# Reading side-chain changes in a minibinder for a bacterial polyketide cyclase

The target is a bacterial polyketide cyclase: MTSVRHIAAPTARVFSTVADITNFSKAVPHIVRVDFLSEQRVGVGTRFRETRLMNGREAATVLEVTEYIEGERIRLVSDSQGTVWDSVFTVVPREGGSELTLVMEARPHKLLAKLTTPLLKGFIAKALEKDMDAVKAWCEARHA

The starting minibinder is: SEEELQAEIRGLRNYIEYIAFQLEYNEEEVAANPDDEDLEKDQAQLAEMRKMLAGLRAKLVELEAQ

Predicted complex (target, then binder):
């Protein structure tokens, strides 16, 4: 799954919004808590639990940063319910701002997950489109 | 073996809870956004998810009857 936004903001602002775990939680309103599980809070090997409010119910996901290129790229991976969910944000300069790209792959590795993941991927993709809208709105709120 | 059967039952129950939670959440999201241009597509995907959940529950009943 690939999602793209043009964001009228400098690449440094866009990257810090998606790649700083605390900033991302502020930009996305349904993220209600982040608990770091590693000593580092930035870069490869950062592990954290992200809790989202989903229609009044809390759902927690543990993620790990597996790739980090300052100003450019971050990869986040979660292994949940027999599927590896793998997301990459990349930021490039574009005329008038930045282009933010999210690529999400779902790699099921257990039998039941292989049957269910195609349907779940569609709904997860819609949730990620909302996250992309929230990041764009957050970055552009300064009107500069 | 009995141990393998009980492990399969437990794993299937946990997975059913996960899928049921995802279904409930997404049903509420789709219902909350009736003007979404993807409404028909989303409703079709919810219907497929309901069928899958029913199949998982039927499998659990079969395993528990052993």
């Amino acid at each position: 799954m690939t999602s793209v936004r043009h964001i009228a903001a400098p690449t440094a602002r866009v990257f810090s919004t998606v790649a700083d775990i605390t900033n991302f939680s502020k930009a996305v309103p349904h993220i209600v808590r982040v608990d770091f599980l590693s000593e580092q809070r930035v870069g490869v090997g950062t592990r954290f639990r992200e809790t989202r409010l989903m229609n009044g119910r809390e759902a927690a996901t543990v993620l790990e940063v597996t790739e980090y290129i300052e100003g450019e790229r971050i990869r986040l991976v979660s292994d949940s319910q027999g599927t590896v969910w793998d997301s990459v944000f990349t930021v490039v300069p574009r005329e008038g701002g930045s282009e933010l790209t999210l690529v999400m792959e779902a790699r099921p590795h257990k039998l039941l997950a292989k049957l269910t993941t195609p349907l779940l991927k569609g709904f997860i993709a819609k949730a990620l489109e909302k996250d992309m809208d929230a990041v764009k709105a957050w970055c552009e709120a300064r009107h500069a | 073996s009995e141990e393998e059967l009980q492990a399969e039952i437990r794993g299937l129950r946990n997975y059913i809870e996960y899928i049921a939670f995802q279904l409930e959440y997404n049903e509420e999201e789709v219902a909350a956004n009736p003007d979404d241009e993807d409404l028909e597509k989303d409703q079709a995907q919810l219907a497929e998810m309901r069928k899958m959940l029913a199949g998982l529950r039927a499998k659990l009943v079969e395993l528990e009857a052993q």

Every structure and every effect on binding described here is computed, not measured.

## Glu28Leu

What happens when the binder's Glu28, in its first helix, becomes leucine? The mutant scores about level with the starting design, which stays in place. Glutamate hydrogen-bonds to the target's Asn55, while leucine only rests against it, and the salt bridge from binder Glu24 to target Arg57 also disappears. These polar links seem to contribute little on balance.

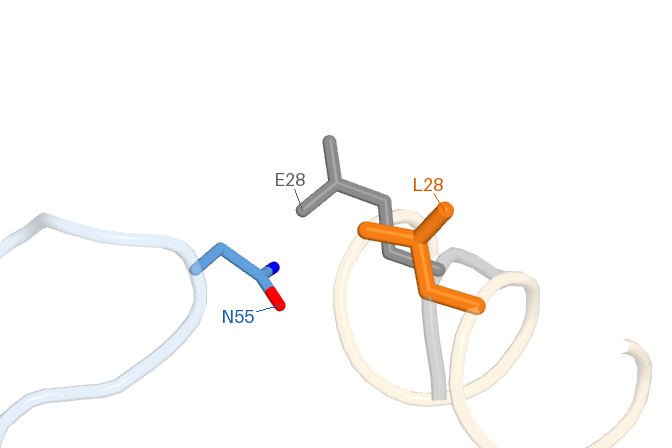
Glu28Leu beside target Asn55, with the old side chain in gray, the new one in orange and the target in blue. Only one of the repeated predictions is pictured each time, with dashes for its possible hydrogen bonds; the text follows the consensus of the predictions, so the two can differ.

## Glu28His/Gln45Arg

Does histidine at that position, together with arginine at 45 in the second helix, make a difference? The pair is predicted to strengthen binding and becomes the best design so far. His28 preserves the hydrogen bond to target Asn55. Arg45 lies against target Phe123, as glutamine does, and also reaches the neighboring Gly122. The longer side chain may cover more of the target's helix, though neither change is tested alone.

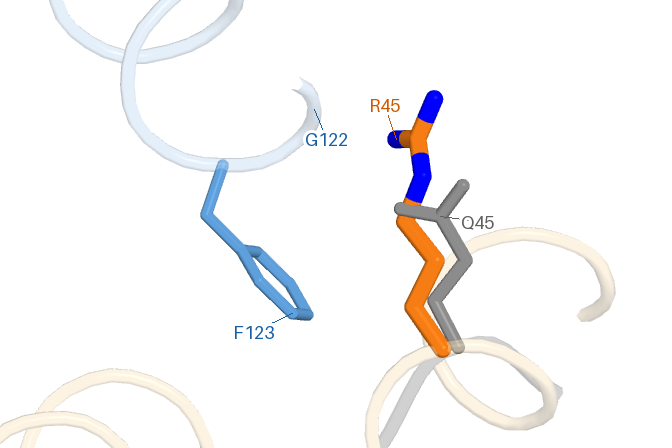
Gln45Arg with target Gly122 and Phe123.

## Tyr25Arg/Glu48Val

How does the binder fare with arginine for Tyr25 and valine for Glu48? It scores below the best design so far, and both changes are dropped. Tyr25 touches target Met54 and Asn55, whereas arginine keeps only Met54, and binder Phe21 loses its own contact with that methionine. Valine still meets target Leu119. A new positive charge near target Arg57 could be unfavorable, as could valine's poor fit to a helix.

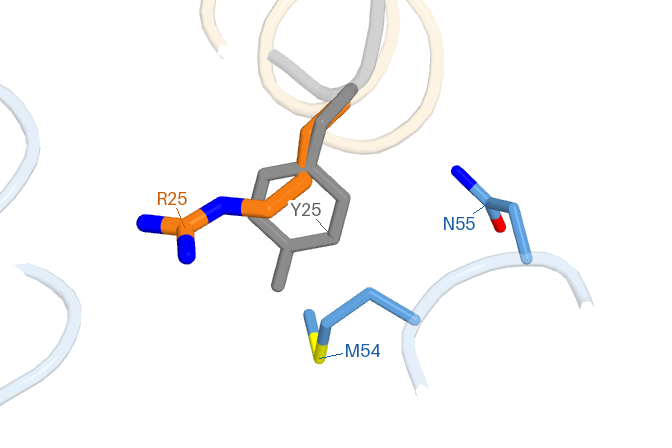
Tyr25Arg beside target Met54 and Asn55.

## Phe21Tyr/His28Glu

What if Phe21 gains a hydroxyl while position 28 returns to glutamate? Predicted binding weakens, so the mutant is set aside. Phe21 sits against Met54, Arg57 and Ala59 on the target's strands, and tyrosine gives up Met54. Glutamate makes the same contacts with target Asn55 as histidine. The hydroxyl may shift the ring from its preferred seat, but the restored negative charge could also contribute.

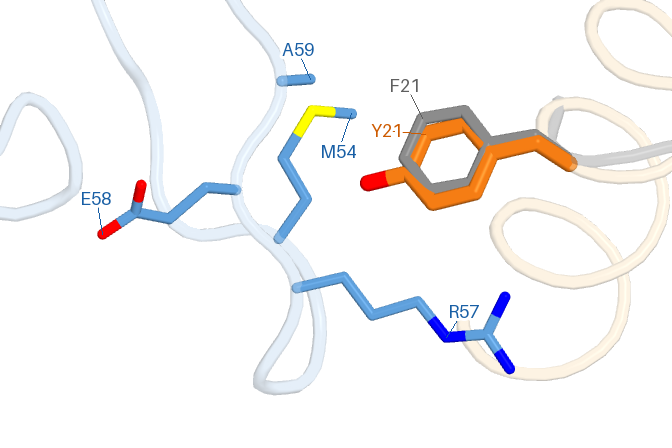
Phe21Tyr with target Met54, Arg57, Glu58 and Ala59.

## Tyr18Phe

Does removing the hydroxyl from the binder's Tyr18 matter? Predicted binding is essentially unchanged, and tyrosine stays. Either ring lies against target Gln81 and Leu120, which suggests that the hydroxyl adds little. Elsewhere, binder Leu56 comes into contact with target Leu112, without evident benefit.

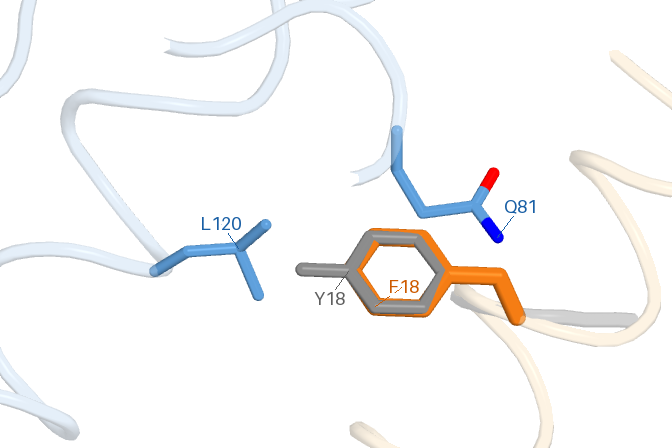
Tyr18Phe next to target Gln81 and Leu120.

## Tyr18Trp

And what about a larger ring at the same position? Tryptophan scores about the same as the best design so far and is not adopted. It meets the same target residues, Gln81 and Leu120. The site appears to accept different aromatic shapes, but the extra bulk finds no new partner.

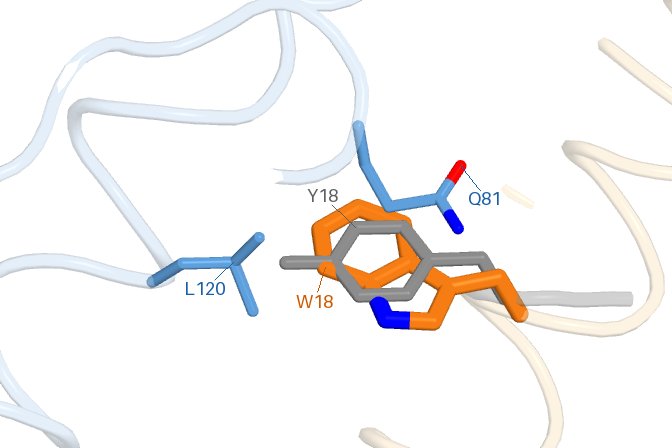
Tyr18Trp with target Gln81 and Leu120.

## Phe21Trp/Arg45Phe

What follows from tryptophan at 21 and phenylalanine at 45? The combination is predicted to weaken binding and is discarded. Tryptophan retains the contacts with target Met54, Arg57 and Ala59. Phe45 still touches target Phe123 but lacks arginine's reach to Gly122. Losing that reach or the charge may be costly, although the larger ring at 21 could also fit less comfortably among the same neighbors.

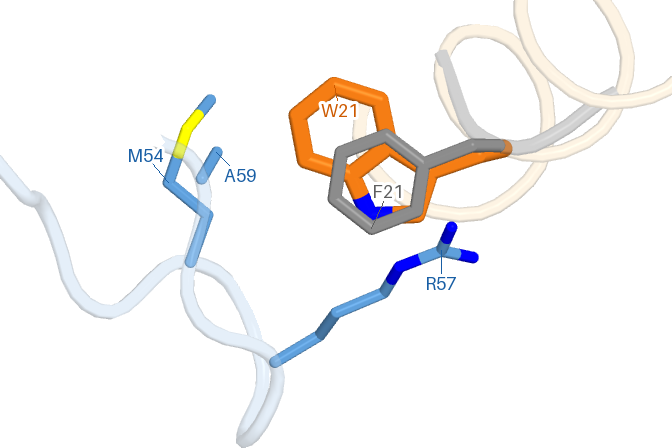
Phe21Trp beside target Met54, Arg57 and Ala59.

## Tyr25Gln

Can glutamine stand in for the binder's Tyr25? The mutant scores on a par with the best design so far, which keeps its tyrosine. Glutamine holds on to target Met54 but not Asn55, and binder Phe21 again loses Met54. These are the same losses seen with Tyr25Arg/Glu48Val, so that mutant's decline probably owes more to the arginine or the valine than to the missing contacts.

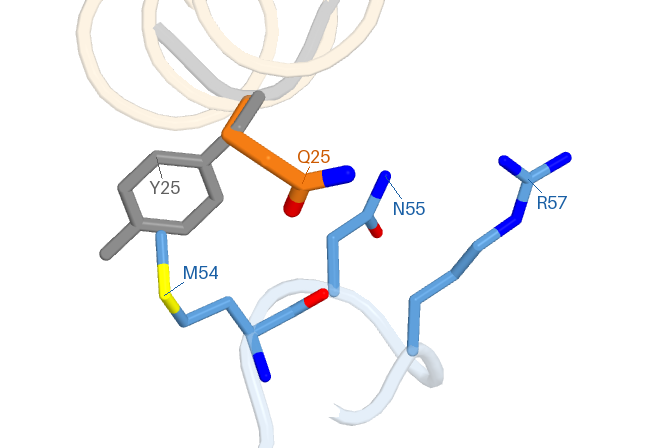
Tyr25Gln with target Met54, Asn55 and Arg57.

## Ile19Gln/Asn26Phe

What happens when Ile19 turns polar and Asn26 turns aromatic? The result scores below the best design so far and is not kept. Position 19 still touches target Thr116, and position 26 still touches target Phe123. Binder Tyr15 even gains a hydrogen bond to the backbone of target Leu112, and binder Val30 meets Phe123. The contacts do not explain the decline, though partly burying glutamine's amide might carry a cost.

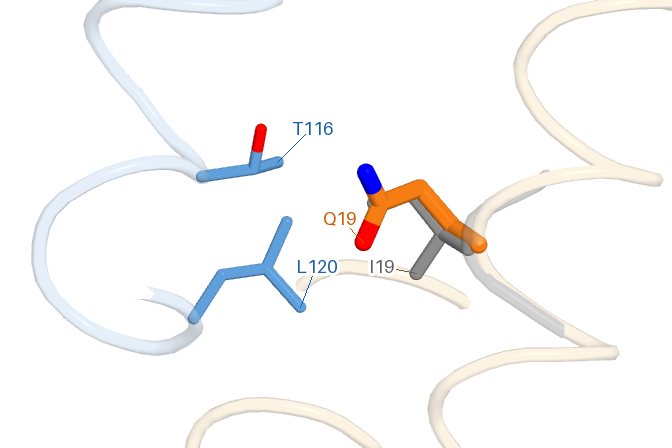
Ile19Gln near target Thr116 and Leu120.

## Met52Val

How does a shorter side chain at 52, in the binder's second helix, affect things? Valine is predicted to strengthen binding, and this mutant becomes the best design so far. In the preceding design, Met52 rests against target Leu115, whereas valine only grazes target Thr116 and Leu119. The gain belongs to this change alone, yet added contact cannot account for it. Perhaps a compact side chain is easier to accommodate than a long, flexible one.

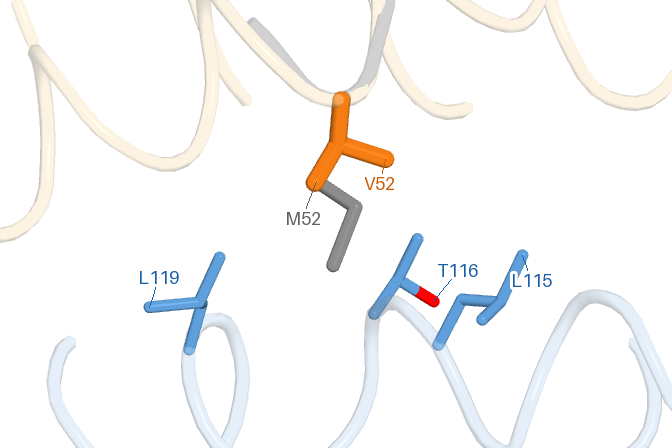
Met52Val with target Leu115, Thr116 and Leu119.

## Asp36Gln/Arg45Trp

What comes of glutamine at 36, in the binder's loop, combined with tryptophan at 45? Binding is predicted to weaken, and neither change carries forward. Asp36 forms a salt bridge with target Lys126, which glutamine hardly reaches. Tryptophan keeps target Gly122 and Phe123 and adds Leu119, including a hydrogen bond to its backbone. Binder Ile19 gains target Leu120, while binder Asp42 loses Phe123. The loss of charge at either changed position may outweigh the new packing.

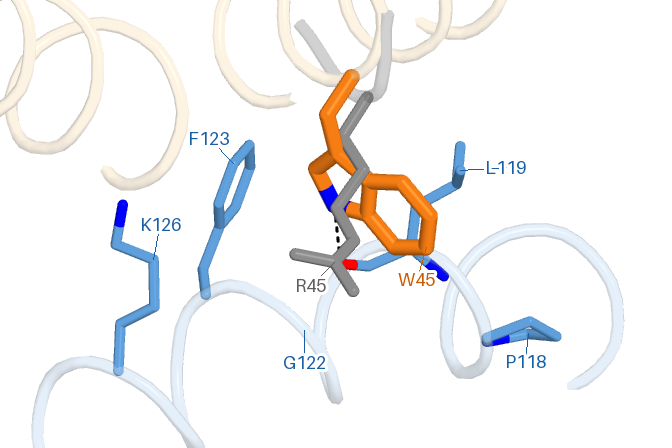
Arg45Trp among target Pro118, Leu119, Gly122, Phe123 and Lys126.

## His28Leu

Does leucine at 28 behave differently now that it replaces histidine? Again predicted binding hardly moves, and His28 stays. Leucine touches target Asn55 without hydrogen-bonding to it, while binder Glu24 picks up a hydrogen bond to that asparagine. Either the neighbor compensates or the bond from position 28 is worth little.

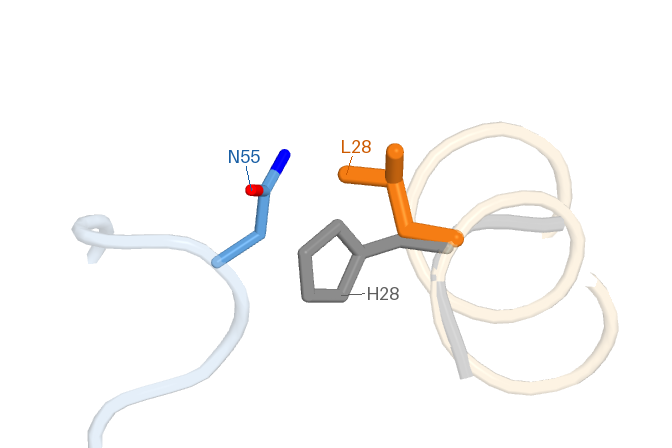
His28Leu beside target Asn55.

## Tyr15Val/Met49Ile

What do two branched side chains, valine at 15 and isoleucine at 49, do to the design? Together they score below the best design so far and are dropped. Tyr15 spans target Gln81, Leu112 and Thr116 and hydrogen-bonds to the threonine, but valine reaches only Leu112. Isoleucine preserves methionine's contacts with target Leu119 and Phe123. The missing tyrosine is therefore the likelier cause, although the pair cannot establish that.

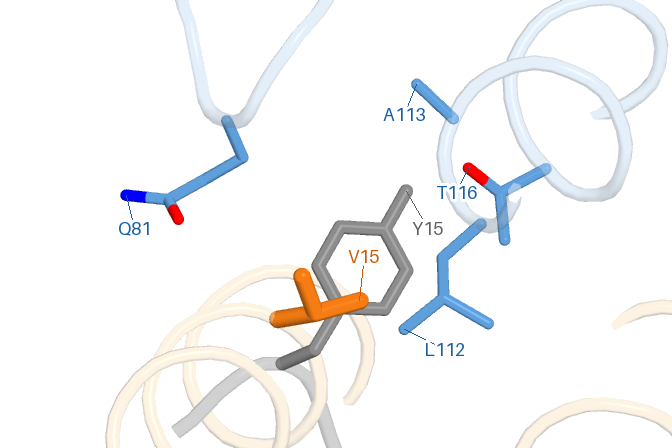
Tyr15Val with target Gln81, Leu112, Ala113 and Thr116.

## Asp42Ala

What is the effect of trimming the binder's Asp42 to alanine? The mutant scores much like the best design so far, and aspartate remains. Asp42 lies against target Phe123 and Lys126 and forms a salt bridge with the lysine, whereas alanine merely brushes Phe123. Binder Asp36 and Asp38 also pair with that lysine, which may make this bridge dispensable.

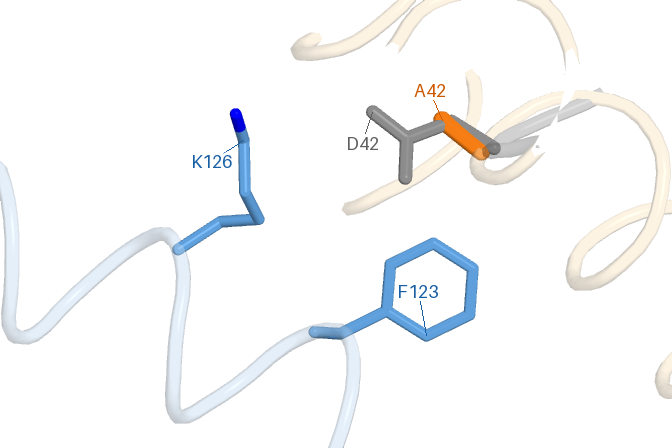
Asp42Ala next to target Phe123 and Lys126.

## Gln22Met/Lys51Arg

Do methionine at 22 and arginine at 51 shift the balance? There is no appreciable change in predicted binding, so neither is kept. Methionine retains glutamine's contact with target Leu120 and adds target Met54, while binder Leu12 meets target Leu112. Position 51 has no lasting contact with the target in either form. Additional hydrophobic contact apparently does not guarantee a gain.

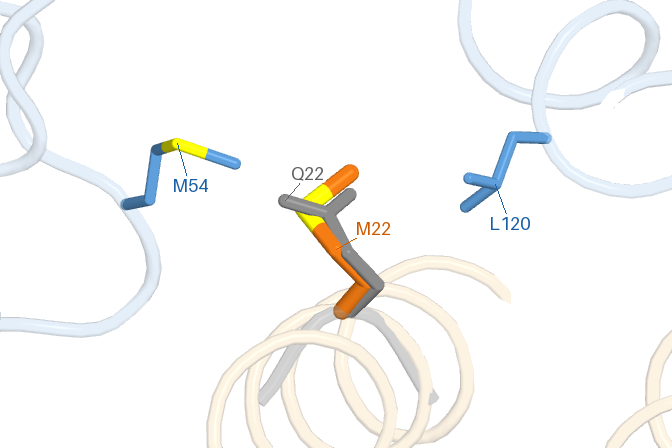
Gln22Met with target Met54 and Leu120.

## Gln22Thr

How about the smaller threonine at 22? It too scores about level with the best design so far and is left behind. Like glutamine, it touches target Leu120. Elsewhere, binder Ile19 gains that leucine and binder Asp42 loses target Phe123. Position 22 seems able to meet Leu120 with side chains of quite different sizes.

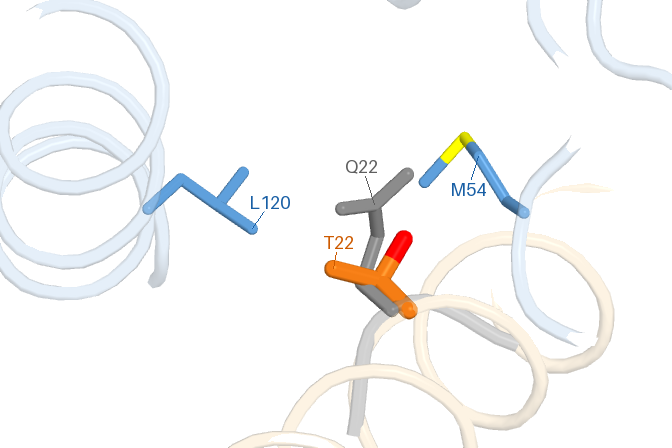
Gln22Thr near target Met54 and Leu120.

## Gln22Arg/Leu56Met

What if position 22 takes arginine while Leu56 becomes methionine? This mutant scores above the best design so far and takes its place. Arg22 keeps target Leu120 and extends to Ile124, plausibly using the hydrocarbon part of its long side chain. Met56 settles against target Leu112, which leucine only skims, and binder Val30 gains target Phe123. Both changes extend coverage of the target's helical surface, so either or both could be responsible.

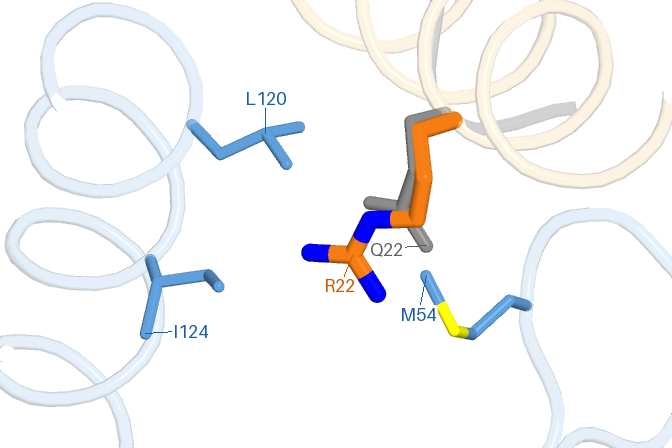
Gln22Arg with target Met54, Leu120 and Ile124.

## Phe21Glu/Arg45Phe

How does glutamate at 21 fare alongside phenylalanine at 45? The pair is predicted to weaken binding and is set aside. Glutamate forms a salt bridge with target Arg57 but gives up the ring's packing against Met54, Arg57 and Ala59. Phe45 keeps target Leu119 and Phe123 but loses Gly122, and binder Arg22 shifts from target Ile124 to Met54. A salt bridge may be poor compensation for the ring, though Phe45 also appears in an earlier lower-scoring mutant and could share the blame.

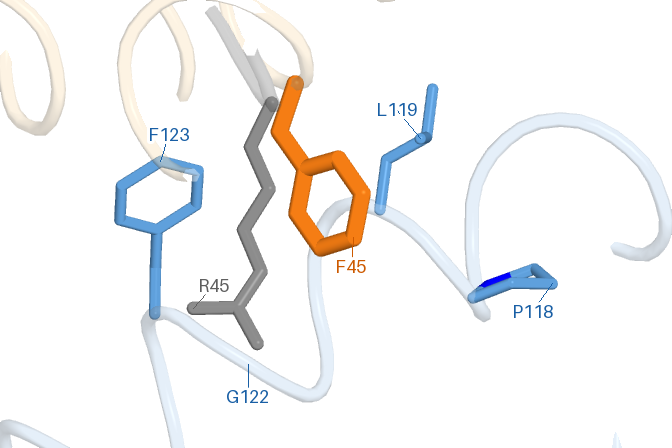
Arg45Phe beside target Pro118, Leu119, Gly122 and Phe123.

## Asp36Trp

What does tryptophan do in place of the binder loop's Asp36? Predicted binding stays about the same, and aspartate is retained. The ring lies against target Phe123 and Lys126, and the backbone of binder Glu37 hydrogen-bonds to the lysine. In exchange, binder Asp36 and Asp38 no longer supply salt bridges, binder Val30 leaves Phe123, and binder Arg45 leaves target Gly122. The gains and losses appear to cancel.

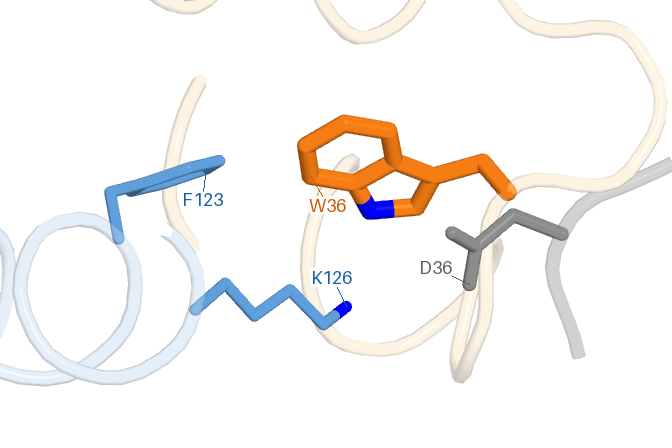
Asp36Trp with target Phe123 and Lys126.

## What this target wants from a binder

The best design overall carries Gln22Arg/Glu28His/Gln45Arg/Met52Val/Leu56Met and scores far above the start, with a confidently predicted interface.

Its sequence is: SEEELQAEIRGLRNYIEYIAFRLEYNEHEVAANPDDEDLEKDQARLAEMRKVLAGMRAKLVELEAQ

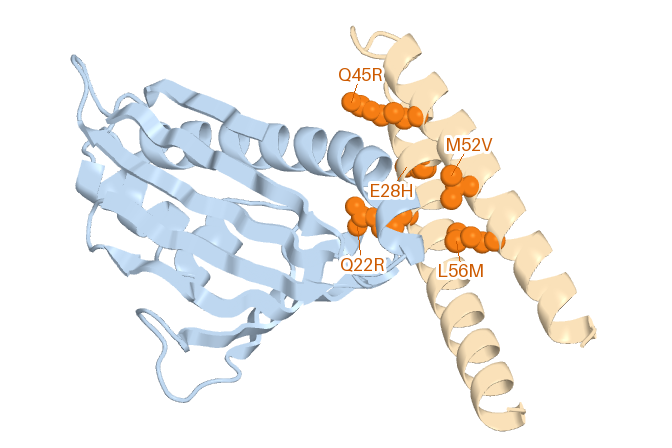
The final complex, with the target in pale blue, the binder in pale orange and the side chains that differ from the start as orange spheres.

The predictions favor broad coverage of the target's hydrophobic helical surface, formed by Leu112, Leu119, Leu120, Phe123 and Ile124. Long, flexible binder side chains suit it: arginine at 22 and 45 and methionine at 56, although each arrives in a paired change. Binder Asn26, Val30, Leu46 and Met49 gather around target Phe123. Longer is not favored everywhere, since valine scores above methionine at 52.

On the binder's first helix, the predictions favor keeping Tyr15 and Ile19 against target Thr116, and Phe21 against target Met54, Arg57 and Ala59. Every mutant that replaces one of these scores lower, as does every mutant with an aromatic residue at 45 and the one combining Arg25 with Val48. These are the changes to avoid, with the caution that all are tested in pairs.

Other binder positions allow more freedom. Position 18 accepts each aromatic ring tried, 25 accepts glutamine, and 28 does about as well without its hydrogen bond. Binder Glu29 pairs with target Lys130, and binder Asp36, Asp38 and Asp42 with target Lys126, yet Asp42Ala and Asp36Trp each leave predicted binding about level. Overall, the predictions appear to favor well-fitted packing more than any single salt bridge.